A tyrosine in a loop marks one edge of the binding site on coenzyme PQQ synthesis protein D (PqqD) from Croceibacterium atlanticum. The binder is a nanobody, numbered sequentially along its chain. All structures and outcomes here are computed, not measured.

Target: MAEGLSLREDVVACDLQGGKALLDLRTSKYIKLNETAALIWQWIGEHKTRDEMLAAMVETYDVDEAECRADIESLIGSMKEAGLIEESAA

Starting design: QVKLEESGGGLVQAGGSLRLSCAASGSTDSIGSMGWFRQAPGKEREFVADIKFIGSIKYYADSVKGRFTIYRDNYKNTVYLQMNSLKPEDTAVYYCNAVTFINGEEYWGQGTQVTVSS

Backbone model:
């Protein structure tokens, strides 16, 4: 059983200065991610959990844990809505 | 989908302080950063400061470093610009800006006037 977040396989990424450009092969649409969204996208591709991503952010930046967790959840929601990632439950 | 409402502008003497506020409403989960730009008469709009939401990463224009502080209110989708040690050259219309995480959609407020007199 695969659970958690994963990148959609039909989305191709290209690095940009200050972010990423993604091409959704199903729709031929380009989707741009800002610098922090690109980092979260990369970590999802590396199979980090929400807790691992949060820990990494709190260690790197002067940020409140609850605030950062809420921001990460907001971004994950936006990525799901845009069709960039999927999430499986156990 | 996102609406921005600025407040806090006004007239102040050189050396004084003001705090600008920008409240976001609508599809606020999509917002990845908020910030401030300013435009003086006859000049191009210029960057002042912004804050990236994940990581609370703050950036400032060189002209305001050490005098201005950007910060956000947790859970209210409101960003503030504390402006200290104001100078006449800070006189401008200040615009709030929000940029989405995905596709960089930009939203702008109507602007608030800041006037710094000698």
């Amino acid at each position: 059983m695969a659970e958690g977040l994963s990148l959609r396989e039909d989305v191709v990424a290209c690095d940009l200065q200050g972010g990423k450009a993604l091409l959704d092969l199903r729709t031929s649409k380009y989707i741009k991610l800002n610098e922090t969204a690109a980092l979260i996208w990369q970590w999802i591709g590396e199979h980090k959990t929400r807790d691992e991503m949060l820990a990494a952010m709190v260690e790197t930046y002067d940020v409140d844990e609850a605030e950062c967790r809420a921001d990460i959840e907001s971004l994950i929601g936006s990525m799901k809505e845009a069709g960039l990632i999927e999430e499986s439950a156990a | 989908q996102v609406k921005l409402e600025e407040s806090g502008g006004g007239l102040v003497q050189a050396g004084g302080s003001l705090r600008l506020s920008c409240a976001a409403s609508g599809s606020t989960d999509s917002i990845g950063s908020m910030g401030w730009f300013r435009q003086a008469p006859g000049k191009e709009r210029e960057f002042v400061a912004d804050i990236k939401f994940i990581g609370s990463i703050k950036y400032y224009a060189d002209s305001v470093k050490g005098r201005f502080t950007i910060y956000r209110d947790n859970y209210k989708n409101t960003v503030y610009l504390q402006m200290n040690s104001l100078k006449p050259e800070d006189t401008a219309v200040y615009y709030c800006n929000a940029v989405t995480f995905i596709n960089g959609e930009e939203y702008w407020g109507q602007g608030t006037q800041v006037t710094v007199s000698s």

That tyrosine, Y61, lies near a helical surface carrying the hydrophobic L75 and acidic E67 and D71; target residues 30–33 form a strand. The binder approaches with its three CDR loops, while its framework R72 forms salt bridges to both acids. The starting design is the first template.

## Trial 1: I57K

Binder I57, in CDR2, rests against target Y61. With lysine, predicted affinity is essentially unchanged, and the template stays. K57 finds no steady partner, suggesting that the original contact contributes little.

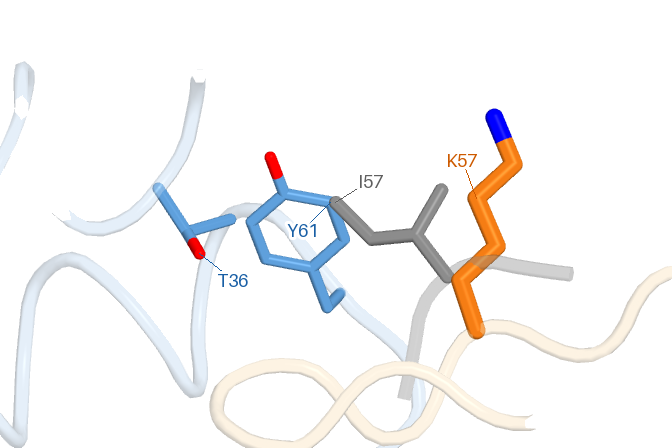
I57K near target T36 and Y61, with the old side chain gray, the new one orange and target residues blue. Dashes in these pictures mark polar contacts in a single prediction; a bond that most other predictions lack is treated as absent in the text.

## Trial 2: F101W

In CDR3, F101 touches target A37 and L75 and shares a backbone hydrogen bond with N34. The predicted effect is large and positive, making this the template. In a shifted pose, W101 keeps those contacts and adds target L33, S78, M79 and L84. The larger ring probably covers this mostly hydrophobic patch more fully.

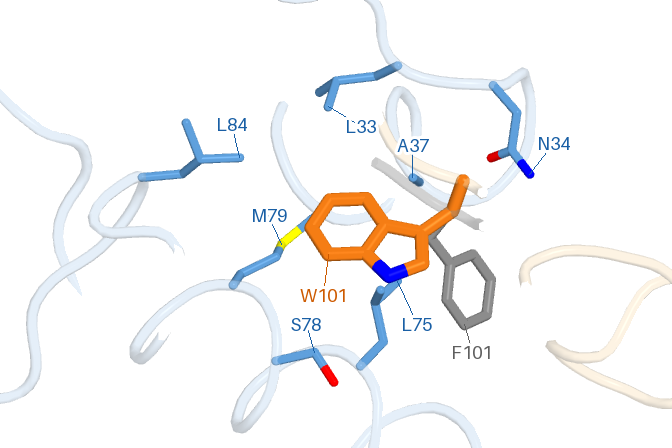
F101W among target L33, N34, A37, L75, S78, M79 and L84.

## Trial 3: D29S+G55T+S56G+N103D

Binder D29, in CDR1, sits near the like-charged target E81. The G55 backbone hydrogen-bonds to target D71, S56 to E67, and N103 to the K32 backbone.

The variant comes out ahead in the prediction and becomes the template. The pose shifts: S29 meets target S74 and S78, T55 reaches Y61, G56 grazes V63, and D103 retains the K32 bonds. Binder I54 gains a backbone bond to target D71, while W101 leaves L33, S78 and M79. Relieving charge repulsion may help, but no change is isolated.

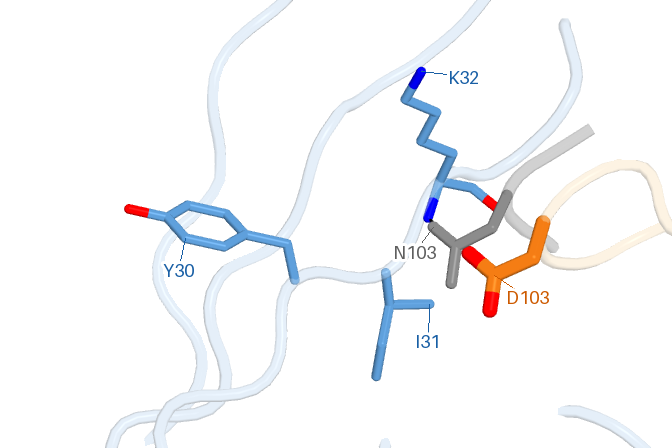
N103D beside target Y30, I31 and K32.

## Trial 4: T55L

Binder T55 leans on target Y61. Leucine makes a much poorer predicted binder and is dropped. It adds contact with target M57, but binder I54 loses its backbone bond to D71. The longer side chain may displace CDR2.

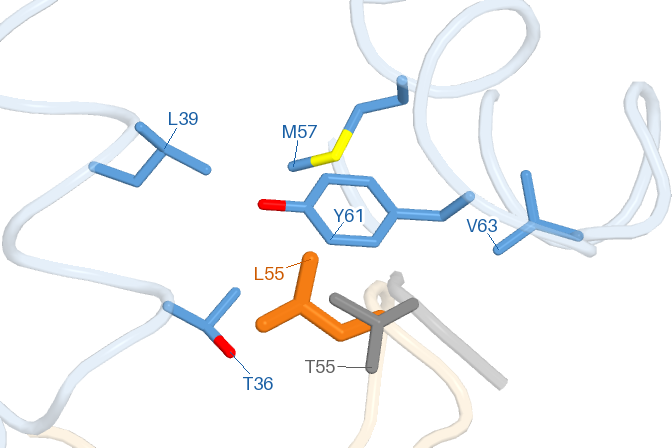
T55L near target T36, M57, Y61 and V63.

## Trial 5: S29G+I54K+G56R+I57V

Binder I54 nestles among target T36, M57, D71, I72 and L75. S29 meets target S74 and S78, G56 grazes V63, and I57 touches Y61.

Predicted affinity decreases sharply, so the template stands. The binder docks differently, with K54 only brushing target S74 and S78, V57 against E67 and D71, and G29 and R56 without steady partners. Placing a charge in the largely hydrophobic pocket is one plausible cause.

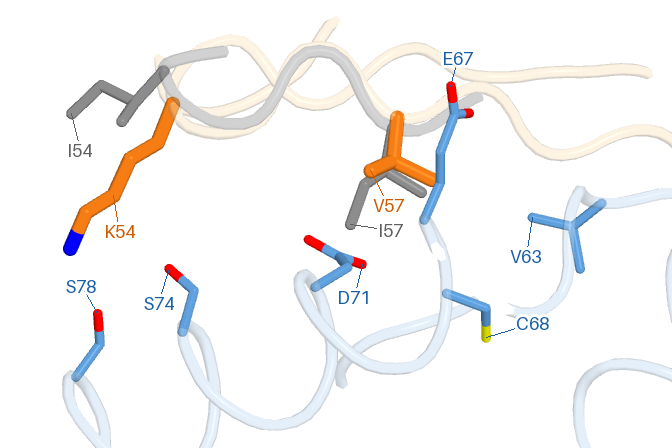
I54K and I57V near target E67, D71, S74 and S78, with the old binder overlaid on the new pose.

## Trial 6: I102P

Binder I102, in CDR3, contacts target S78. Proline comes out far behind in the prediction and is set aside. The pose changes, leaving P102 just skimming target I31. Its rigid ring may distort a stretch whose flanking residues both bond to the target backbone.

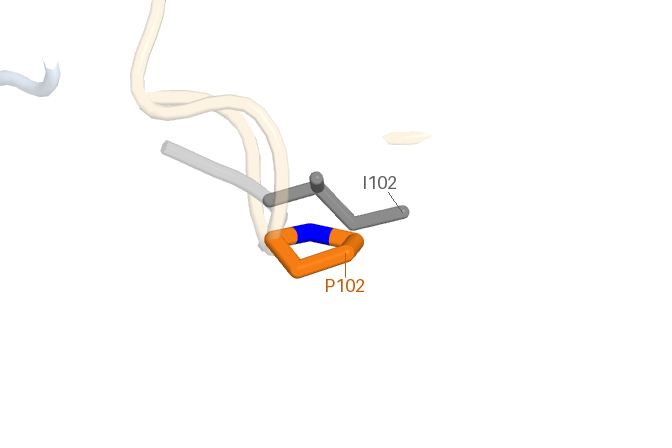
I102P, with the old binder overlaid on the new pose and no target residue near enough to draw.

## Trial 7: S29N+F53E+I54K+I102M

Binder S29 touches target S74 and S78, F53 lies against D71, I54 fills its pocket, and I102 meets S78. The combination is expected to be a much weaker binder and is discarded. No reliable pose emerges, so contacts cannot explain it. An acid near target D71 and a lysine in the pocket are both suspects.

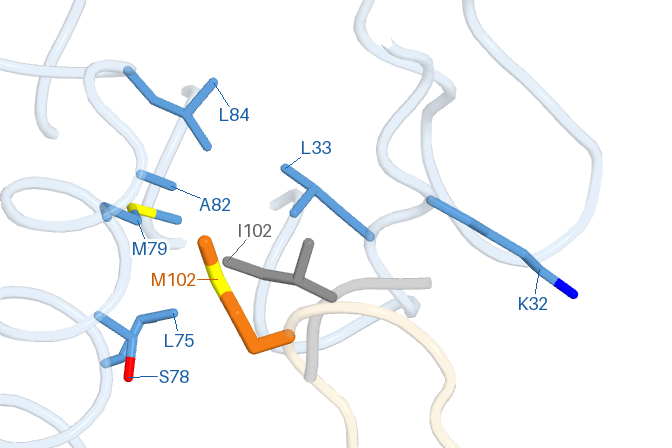
I102M near target L33, L75, S78, M79 and L84.

## Trial 8: S30P+F53Y+T55P+D103G

Binder S30 brushes target S78, F53 contacts D71, T55 contacts Y61, and D103 bonds to the K32 backbone. The predicted effect is strongly negative, and the template holds. The binder cannot be placed with confidence; the new prolines and glycine might alter its loop shapes.

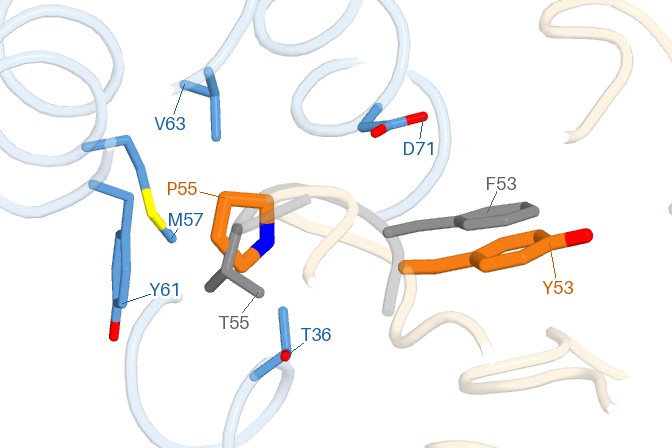
T55P and F53Y near target M57, Y61, V63 and D71.

## Trial 9: I54S+G56M+W101Y+I102V

Binder I54 occupies its pocket and G56 grazes target V63. W101 covers target T36, A37 and L75, and I102 touches S78.

This variant is a poorer predicted binder and is not kept. M56 rests on target V63 and V102 reaches L33, S78 and M79. However, Y101 loses target A37, and S54 retains only the backbone bond to D71. Shrinking these two hydrophobic side chains may outweigh the gains.

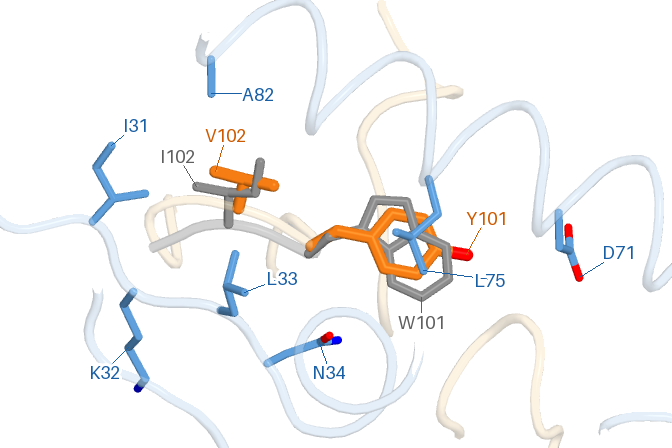
W101Y and I102V near target L33, N34, L75 and A82.

## Trial 10: G56F

Binder G56 makes only glancing contact with target V63. Predicted affinity stays about level, as does the choice of template. F56 lies against target V63 and E67, and W101 regains L33 and S78, but S29 lets go of S74 and S78. Gains and losses may cancel.

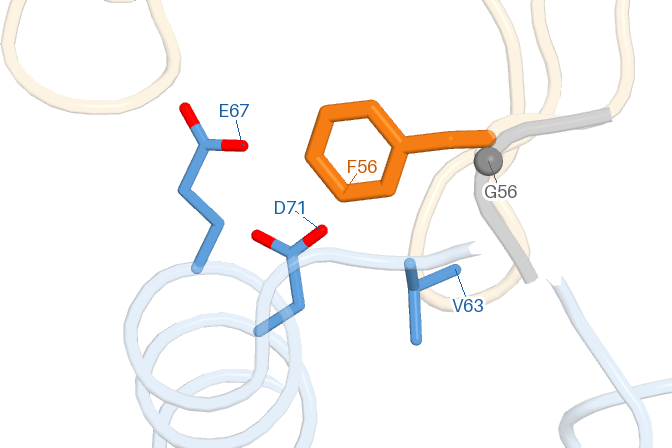
G56F beside target V63, E67 and D71.

## Trial 11: F53H+I54W+G56D+I102M

Binder F53 contacts target D71, I54 sits in its pocket, G56 skims V63, and I102 meets S78. In the prediction this set falls far behind, and it is dropped.

W54 touches target T36, D71 and L75 but misses M57 and I72, perhaps being too bulky to enter. H53 only grazes target T36, D56 has no steady partner, and M102 reaches I31 and A82. Binder R72 also loses its E67 salt bridge, so the cause remains open.

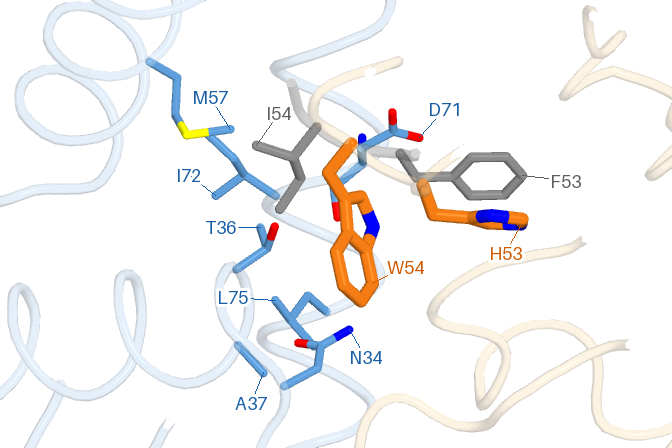
I54W and F53H near target T36, M57, D71, I72 and L75.

## Trial 12: I102F

Binder I102 has target S78 as its only partner. Predicted affinity increases with phenylalanine, which joins the template. F102 spans target I31, L33, L75, S78, M79 and L84, and S29 gains another hydrogen bond to S78. The ring probably fills hydrophobic space between strand and helix that isoleucine leaves open.

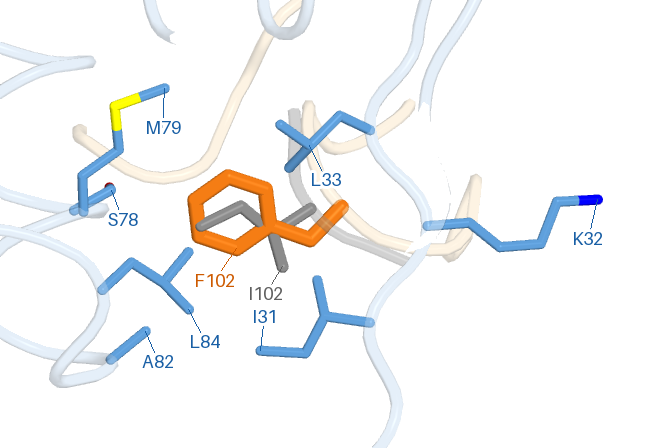
I102F among target I31, L33, S78, M79 and L84.

## Trial 13: S29K+I54K+G56M+T100S

Binder S29 hydrogen-bonds to target S78, I54 holds the pocket, and G56 and T100 lightly touch V63 and N34, respectively. A much weaker binder is expected, and the template remains. There is no trustworthy pose to interpret, though lysine at binder position 54 recurs from trials 5 and 7.

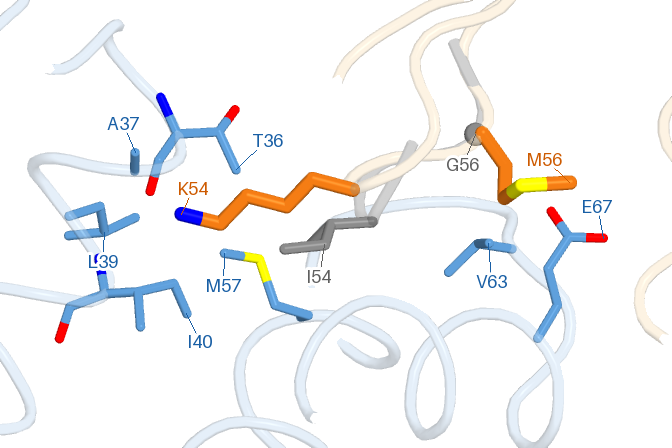
I54K and G56M near target T36, M57, V63 and E67, with the variant overlaid on the earlier pose.

## Trial 14: T55P

Binder T55 rests on target Y61. The predicted effect of proline is strongly negative, so threonine stays. P55 touches target M57, Y61 and V63, yet binder I54 trades its backbone bond to D71 for one to T36. As with leucine, the extra contact may come at the cost of CDR2 positioning.

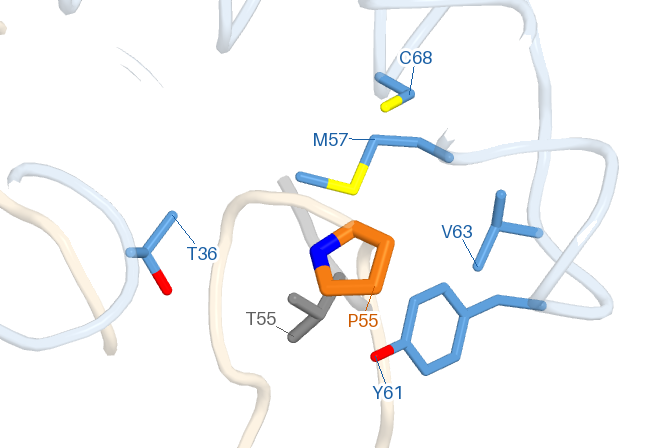
T55P near target T36, M57, Y61 and V63.

## Trial 15: F53V

Binder F53 lies against target D71. Predicted affinity decreases steeply with valine, which is not adopted. V53 still touches target D71, but binder R72 loses its contact and salt bridge with E67. The ring may support the surrounding geometry, though its own contacts do not explain the drop.

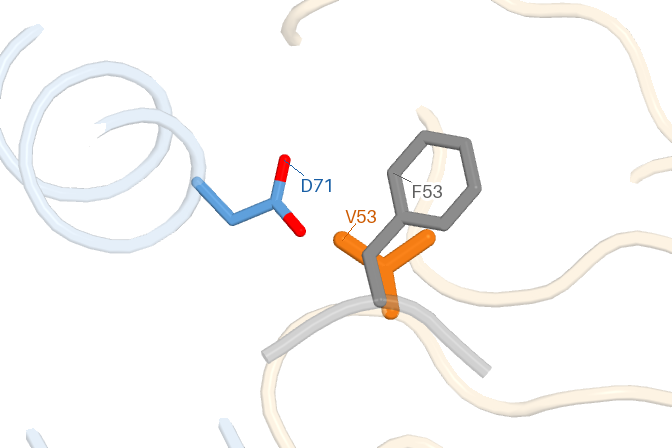
F53V beside target D71.

## Trial 16: S30K+F53L+I54R+D103S

The backbone of binder S30 bonds to target S78, F53 meets D71, I54 fills the pocket, and D103 pairs with K32. The variant comes out far behind in the prediction and is discarded. Its pose is too uncertain to read, but losing the ring at 53 and placing a charge at 54 echo earlier setbacks.

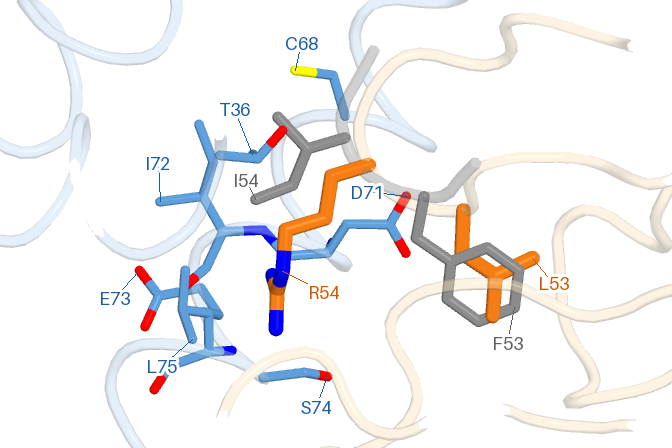
I54R and F53L near target T36, D71, I72 and L75, with the variant overlaid on the earlier pose.

## The final design

The best design is the template from trial 12, carrying D29S+G55T+S56G+F101W+I102F+N103D. It is expected to be a much stronger binder than the start, and its interface is modelled with confidence.

Final sequence: QVKLEESGGGLVQAGGSLRLSCAASGSTSSIGSMGWFRQAPGKEREFVADIKFITGIKYYADSVKGRFTIYRDNYKNTVYLQMNSLKPEDTAVYYCNAVTWFDGEEYWGQGTQVTVSS

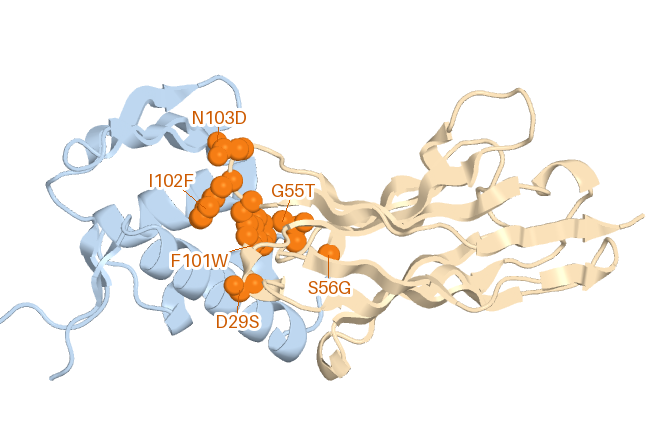
The final complex, with the target pale blue, the binder pale orange and side chains that differ from the start as orange spheres.

## What the target favors

The predictions favor large aromatic side chains in CDR3: W101 over target T36, A37 and L75, and F102 in the hydrophobic patch around I31, L33, M79 and L84. Each helps as a single change. Backbone bonds from binder 101 and 103 to target N34 and K32 frame this stretch, and proline at 102 is disfavored.

In CDR2, the predictions favor aromatic F53, aliphatic I54 in the pocket by target M57, I72 and L75, and compact T55 against Y61. Valine at 53 and leucine or proline at 55 are best avoided. Every variant with a charged, tiny or bulky residue at 54 falls behind, though that position is never changed alone. Binder positions 56 and 57 appear more tolerant.

Around the rim, the favored design keeps binder R72 paired with target E67 and D71, and small, neutral serines at 29 and 30 bonded to target S78, although their individual contributions remain untested.